User: The target is a ubiquitin-like protein from Ceratobasidiaceae, possibly a single domain of it: MNPALPCSPAVSRPDSPVQEVALTFDPSRPIITLNNSTFLPFVRVTAYIDDVLLSLGPHTEARCSFITYRLPDLQQHKYIALRFLPQSEYEAAVPMHVTPFPDVTTRVLMLLHGVEESNVDEWRGAVKDVDEWKSIVGVDVQKATDISIFHVLEWGGMEVQ

The starting binder is a nanobody: EVQLVESGGGLVQPGGSLRLSCAASGFTFKLKTMGWFRQAPGQEREFVALIILKLGMPDYEDSAKGRFTISRDNAKNTVYLQMNSLKPEDTGVYFCAAKAKSDWLRSNFDYWGQGTQVTVSS

The predicted pose of the binder on its target:
Amino acid sequence: MNPALPCSPAVSRPDSPVQEVALTFDPSRPIITLNNSTFLPFVRVTAYIDDVLLSLGPHTEARCSFITYRLPDLQQHKYIALRFLPQSEYEAAVPMHVTPFPDVTTRVLMLLHGVEESNVDEWRGAVKDVDEWKSIVGVDVQKATDISIFHVLEWGGMEVQ
Amino acid sequence: EVQLVESGGGLVQPGGSLRLSCAASGFTFKLKTMGWFRQAPGQEREFVALIILKLGMPDYEDSAKGRFTISRDNAKNTVYLQMNSLKPEDTGVYFCAAKAKSDWLRSNFDYWGQGTQVTVSS
């Protein structure tokens, strides 16, 4: 029996699913594309954001505070593309250390891009249903809403040029 | 396998209103976006409105904004077009259309109804 095998070359296998890693979030160069976002007019955006956040578990006060804080950035644009980042990508780029260790962490980062009216036709293909974001972000909503466990919640947003 | 049937067309005076209905039947579970197009004689079919069914979010061509409202009743597999403040230039055959993809594209509709005539004149 060779006990060295568990600690060595399994991570070097060439057919690892590199494609998931290729979407790694870089805070200095955030990316929004047609395939990872949803495009909508501003008049619909606050309701859409609220629906997404509700599906991710946070209480009404947290959702209202987030939307109110982001509204000045959002209302500068007639059209907006939104992306909610996978938690694993956000954690990898900006690790959070909390003591004592939480039972569950929910980290939600919303990227927004103002789309100029002349470019609207290029973005019409970008649609995601509200419920798609739960699996993309990777939130365990049952644990995130369980008041009997230690839960850390982080909300954030970033405008992408 | 998917059929779209329009109804509600007719003759109306300028400034009047009509409500069009489009009932979908067959394999309707696959439909994600539905919309309305119109065609005047000798003209190409032009986009009027669409709705992303699951989101309930509409988009309109410019001349329809503020006058027309698209809505859906997902339980009945039906979309509606409420047309108010009708003008003679709204005259044409109105077609219901549907596609299996959720997006804001005003093209690539796969399923079409046979159309219902709307005539706006004195």
């Amino acid at each position: 029996m060779n006990p060295a095998l568990p600690c060595s070359p399994a991570v070097s296998r060439p057919d690892s699913p590199v494609q998931e890693v290729a979407l790694t979030f870089d805070p200095s160069r955030p990316i929004i594309t047609l395939n990872n976002s949803t495009f909508l007019p501003f008049v619909r955006v606050t309701a859409y954001i609220d629906d997404v956040l509700l599906s991710l578990g946070p209480h009404t006060e947290a959702r209202c505070s987030f939307i109110t804080y982001r509204l000045p950035d959002l209302q500068q644009h007639k059209y907006i593309a939104l992306r909610f980042l996978p938690q694993s990508e956000y954690e990898a780029a900006v690790p959070m250390h909390v003591t004592p260790f939480p039972d569950v962490t929910t980290r939600v980062l919303m990227l927004l891009h103002g789309v100029e009216e002349s470019n609207v036709d290029e973005w019409r293909g970008a649609v995601k249903d509200v419920d798609e974001w739960k699996s993309i972000v990777g939130v365990d909503v049952q644990k995130a809403t369980d008041i009997s466990i230690f839960h850390v919640l982080e909300w954030g947003g970033m405008e992408v040029q | 396998e998917v059929q779209l049937v329009e109804s509600g067309g007719g003759l109306v005076q300028p400034g009047g209103s009509l409500r069009l209905s489009c009932a979908a039947s067959g394999f309707t579970f696959k439909l994600k976006t539905m919309g309305w197009f119109r065609q005047a004689p000798g003209q190409e079919r032009e986009f009027v409105a669409l709705i992303i069914l699951k989101l309930g979010m509409p988009d309109y061509e410019d001349s329809a904004k503020g006058r027309f409202t698209i809505s859906r009743d997902n339980a009945k597999n039906t979309v509606y077009l409420q047309m108010n403040s009708l003008k003679p230039e709204d005259t044409g055959v109105y077609f219901c259309a549907a596609k299996a993809k959720s997006d804001w594209l005003r093209s690539n509709f796969d399923y079409w109804g046979q159309g219902t005539q709307v005539t706006v004149s004195s």

What is the site like?

Model: The target offers a strand with Phe39, Leu40 and Pro41, helical residues Arg44 and Tyr48, and a stretch of helix and loop from Arg124 to Asp131. The binder's CDR2 and CDR3 loops face this surface. Numbering runs sequentially along each chain and follows no antibody scheme. All structures and outcomes here are computed, with no experimental support.

User: With leucine 55 to valine in CDR2, does the binder become less sticky?

Model: Leu55 rests against the target's Tyr48. The mutant is predicted to be far less sticky than its parent, the best design so far. Its placement is uncertain, but valine may be too short to reach the ring.

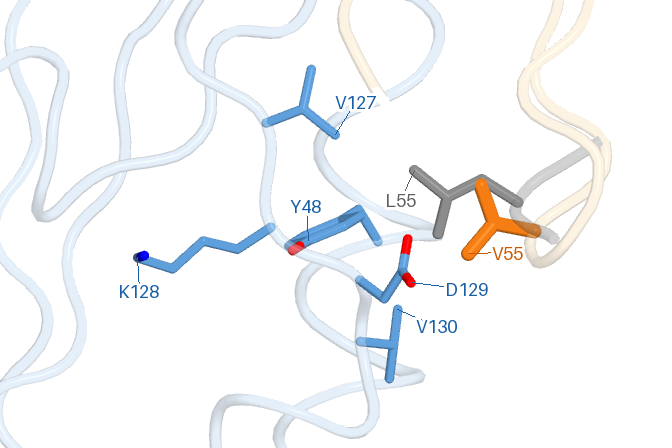
Leucine 55 to valine, with the old side chain gray, the new one orange, and target residues including Tyr48 and Val127 blue. Throughout, dashed lines are the polar contacts of just the one model drawn; a bond that most other predictions lack is treated as absent in the text.

User: Which way does affinity move with methionine 57 to glutamine?

Model: Met57, also in CDR2, lies against the target's Arg44 and Tyr48. Predicted affinity moves sharply downward. No reliable pose emerges, though a polar amide probably suits this patch less than methionine's greasy chain.

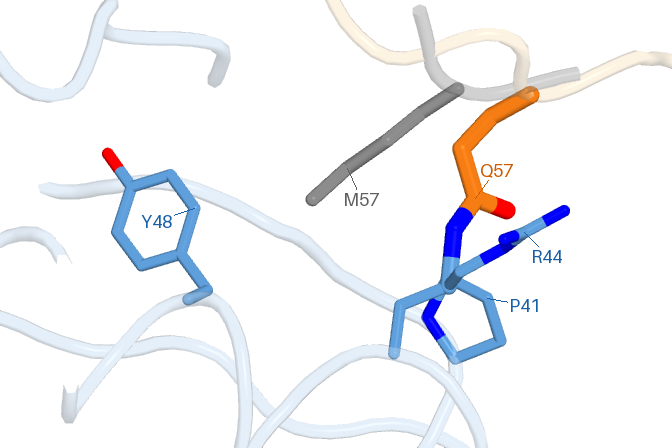
Methionine 57 to glutamine, with target Pro41, Arg44 and Tyr48.

User: Is serine 102 to proline, in CDR3, a gain or a loss?

Model: Ser102 only grazes the target's Val127 and Asp129. The prediction is a large loss. The mutant has no dependable pose; proline may restrict the loop unfavorably.

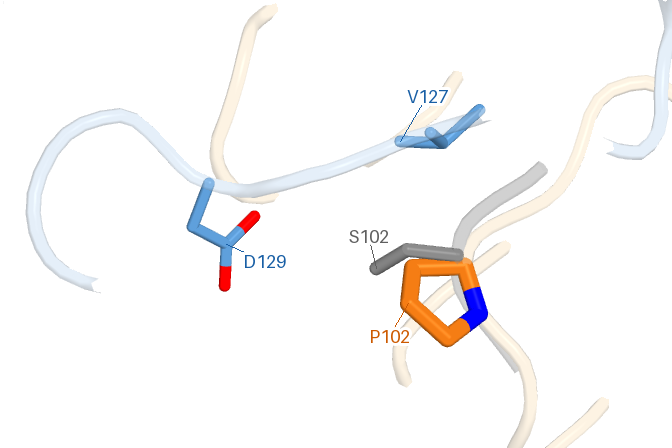
Serine 102 to proline, with target Val127 and Asp129.

User: Gain, loss or no change from serine 102 to leucine?

Model: Replacing the same lightly touching serine gives another large predicted loss, with placement unresolved. Serine's sparse contacts explain neither result, but its small size or hydroxyl may matter.

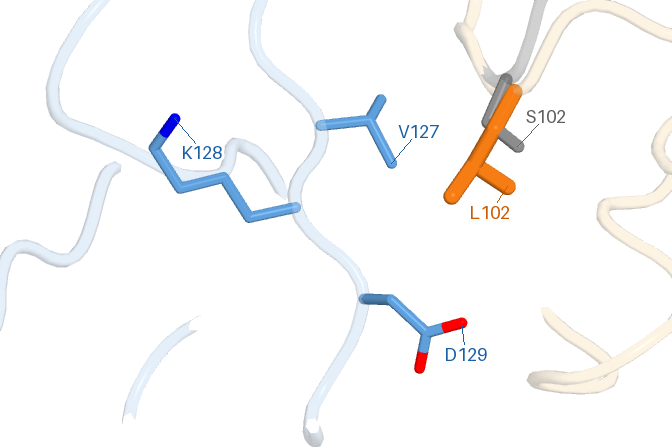
Serine 102 to leucine, with target Val127, Lys128 and Asp129.

User: What does leucine 105 to glutamate do to affinity?

Model: Leu105 in CDR3 leans on the target's Arg124. The mutation greatly reduces computed affinity, leaving no trustworthy pose. Nonpolar contact with arginine's long side chain seems more useful here than an opposite charge.

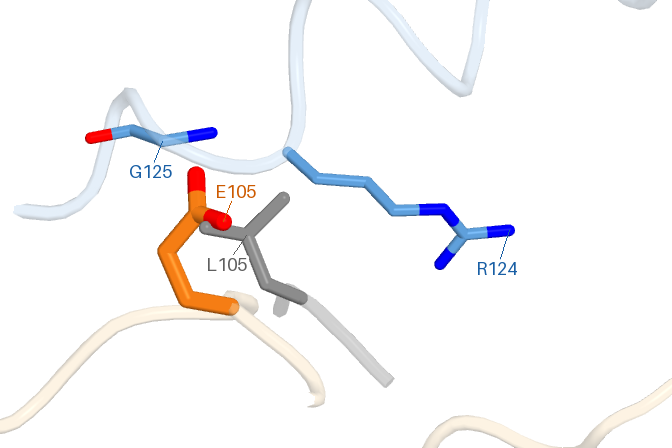
Leucine 105 to glutamate, with target Arg124 and Gly125.

User: Does leucine 55 to glutamine weaken the binder's hold?

Model: This is the leucine against the target's Tyr48, and yes, the modelled hold is much weaker. The new contacts are uncertain, but a polar side chain presumably covers the ring poorly.

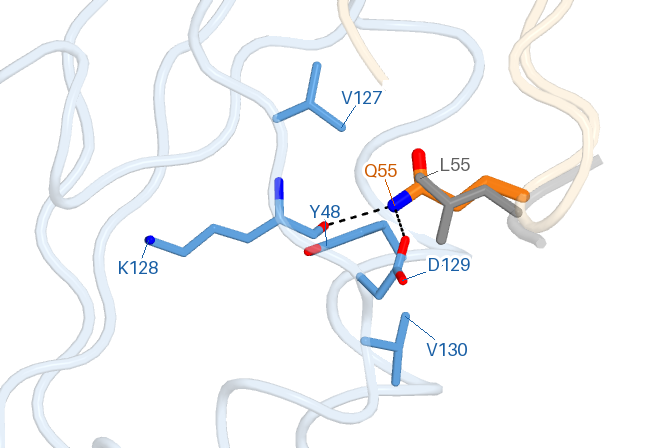
Leucine 55 to glutamine, with target Tyr48 and Val127 through Val130.

User: Is the binder less sticky with tryptophan 104 to tyrosine?

Model: Trp104 in CDR3 touches the target's Phe39, Arg124 and Val127. Its side chain hydrogen bonds to Phe39's backbone, and its backbone to Arg124. Yes, the mutant is predicted to be less sticky. It cannot be placed reliably, but tyrosine probably fails to match the indole's breadth and hydrogen bond geometry.

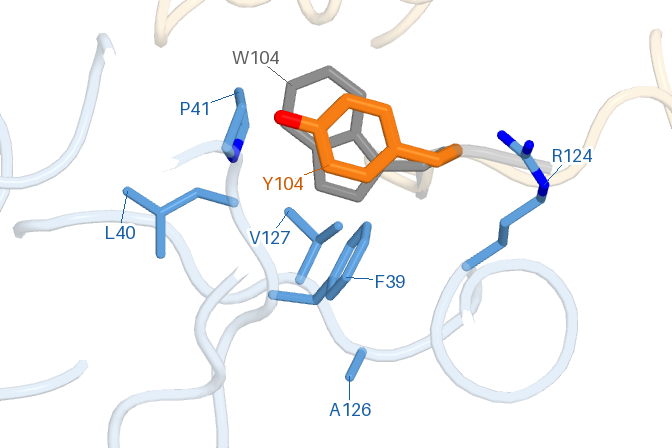
Tryptophan 104 to tyrosine, with target residues including Phe39, Arg124 and Val127.

User: Where does affinity go with leucine 55 to phenylalanine?

Model: The parent still has leucine against the target's Tyr48. Expected affinity goes steeply downward, with no settled pose. Since smaller, polar and aromatic replacements all lose, leucine's particular shape seems important.

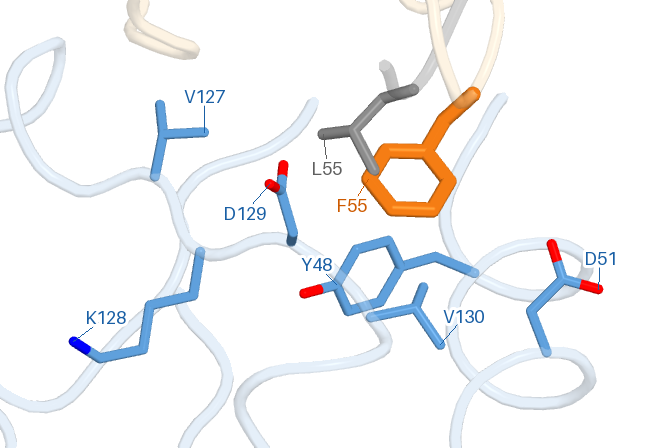
Leucine 55 to phenylalanine, with target residues including Tyr48 and Asp51.

User: Would you call aspartate 103 to asparagine a gain or a loss?

Model: Asp103 in CDR3 sits against the target's Gly125. By prediction, this is a heavy loss. The pose is unclear, but asparagine is nearly the same shape, which suggests the negative charge matters.

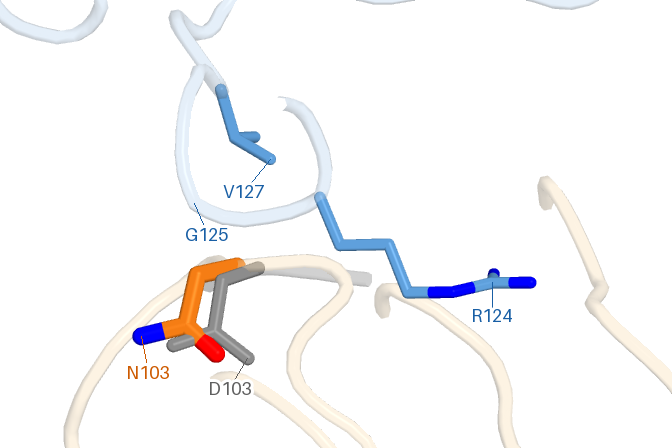
Aspartate 103 to asparagine, with target Arg124, Gly125 and Val127.

User: And aspartate 103 to tryptophan: gain, loss or no change?

Model: Exchanging that aspartate beside the target's Gly125 brings a large computed loss. No convincing pose results; the missing charge, the added bulk or both could be responsible.

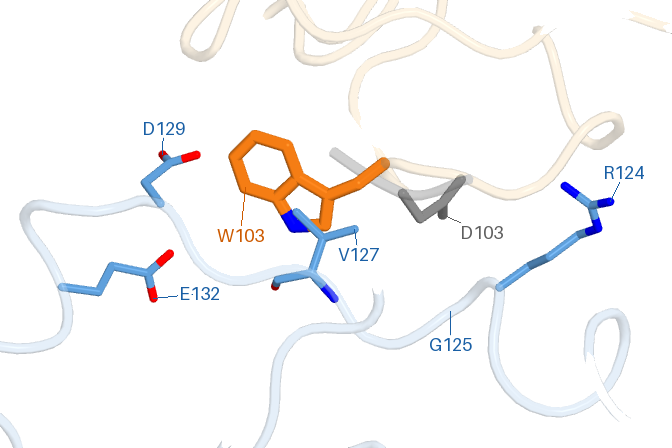
Aspartate 103 to tryptophan, overlaid on the parent's pose, with target residues including Arg124 and Gly125.

User: How does aspartate 103 to arginine affect affinity?

Model: The original contact is again the target's Gly125. Predicted affinity falls greatly, and placement is uncertain. All three replacements remove a negative charge near the target's Arg124, a plausible cause, although Asp103 shows no salt bridge.

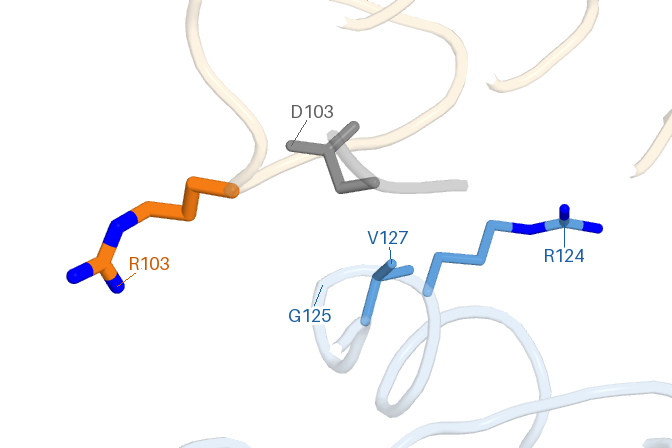
Aspartate 103 to arginine, overlaid on the parent's pose, with target Arg124, Gly125 and Val127.

User: Does proline 58 to glutamate loosen the hold?

Model: Pro58 in CDR2 just brushes the target's Arg44. No, the predicted hold becomes firmer, and this mutant becomes the parent. Glu58 forms a salt bridge with Arg44, which likely helps, as might freeing the backbone from proline's ring.

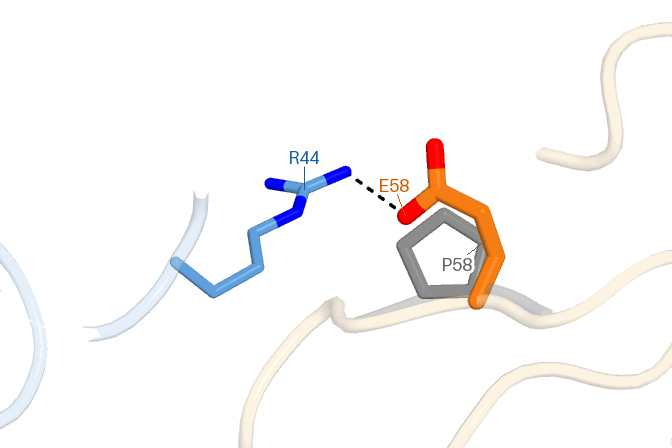
Proline 58 to glutamate, with target Arg44.

User: Does methionine 57 to phenylalanine make this parent less sticky?

Model: Met57 contacts the target's Arg44 and Tyr48. No, the mutant is modelled as stickier, so Phe57 is carried forward with Glu58. The ring keeps both contacts and also reaches the target's Leu40. Given glutamine's loss here, the patch appears to reward a broad hydrophobic surface.

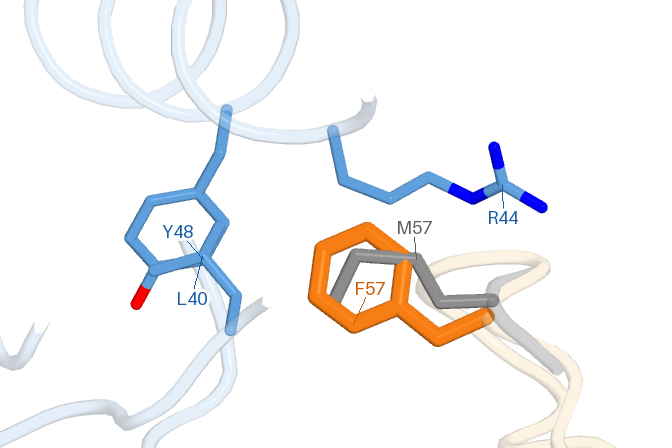
Methionine 57 to phenylalanine, with target Leu40, Arg44 and Tyr48.

User: Which direction does affinity take with arginine 106 to glutamine?

Model: Arg106 in CDR3 presses against the target's Arg124, although both are positive. Computed affinity moves downward. Gln106 scarcely reaches Arg124, so the lost packing probably outweighs any relief from repulsion.

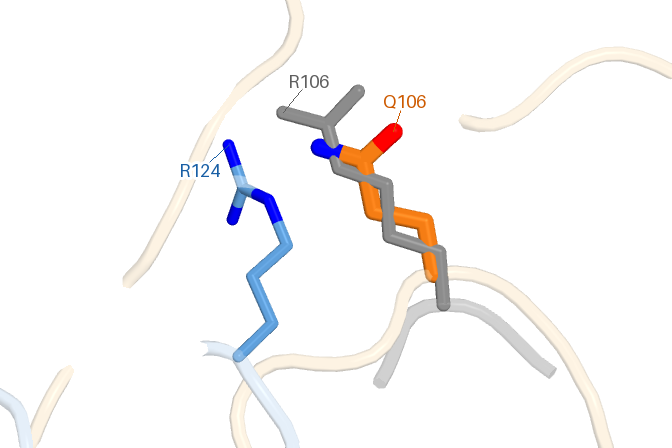
Arginine 106 to glutamine, with target Arg124.

User: Is arginine 106 to histidine a gain or a loss?

Model: Replacing the same arginine beside the target's Arg124 is predicted to be roughly a wash, so the parent keeps Arg106. His106 lies against Arg124 and hydrogen bonds to it, suggesting that contact matters more than charge here.

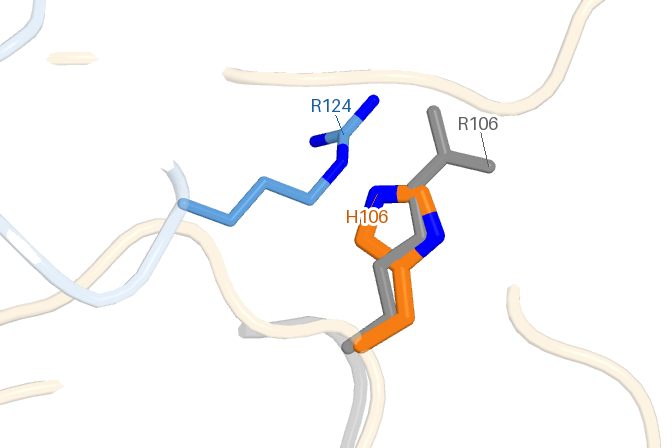
Arginine 106 to histidine, with target Arg124.

User: Gain, loss or no change from aspartate 59 to threonine?

Model: Asp59 in CDR2 forms a salt bridge with the target's Arg124. The result is a large predicted loss. Thr59 finds no stable partner, the binder's Phe57 loses contact with target Leu40, and its Trp104 loses a backbone hydrogen bond to Arg124. The bridge may therefore help seat both loops.

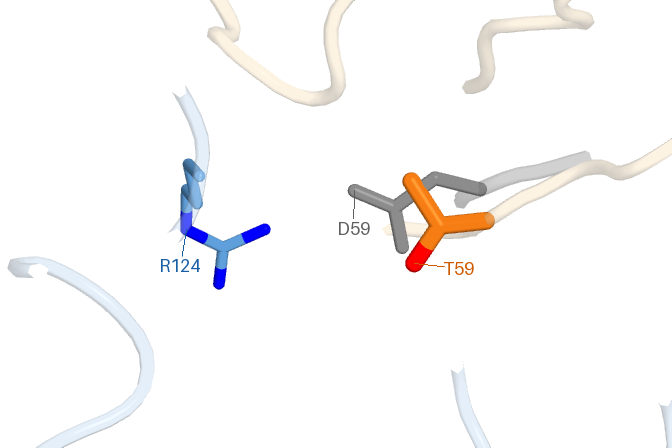
Aspartate 59 to threonine, with target Arg124.

User: Which design comes out best?

Model: The one combining proline 58 to glutamate with methionine 57 to phenylalanine. It is predicted to bind far better than the start, with moderate confidence in its interface: EVQLVESGGGLVQPGGSLRLSCAASGFTFKLKTMGWFRQAPGQEREFVALIILKLGFEDYEDSAKGRFTISRDNAKNTVYLQMNSLKPEDTGVYFCAAKAKSDWLRSNFDYWGQGTQVTVSS

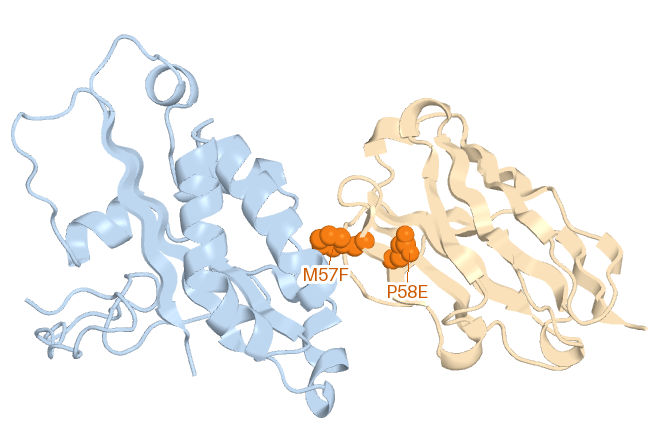
The final complex, with the target pale blue, the binder pale orange, and the binder's Glu58 and Phe57 as orange spheres.

User: What does this target want from a binder?

Model: In CDR2, the predictions favor hydrophobic cover for the target's Tyr48, with leucine at 55 and phenylalanine at 57, plus Asp59 paired with target Arg124. Glutamate is favored over proline at 58, although its salt bridge is not evident in the final model. The binder's Ile52 touches target Val127 and its Lys54 pairs with target Asp131, but neither is tested.

In CDR3, they favor serine at 102, which hydrogen bonds to target Asp129 in the final model, aspartate at 103, and tryptophan at 104, spanning the target's strand and Arg124. That arginine is also best flanked by leucine at 105 and arginine or histidine at 106.

They disfavor polar replacements at binder positions 55, 57 and 105, reshaping Leu55 or Ser102, shrinking Trp104, removing the charge at 59 or 103, and giving up packing at 106 to avoid a like charge.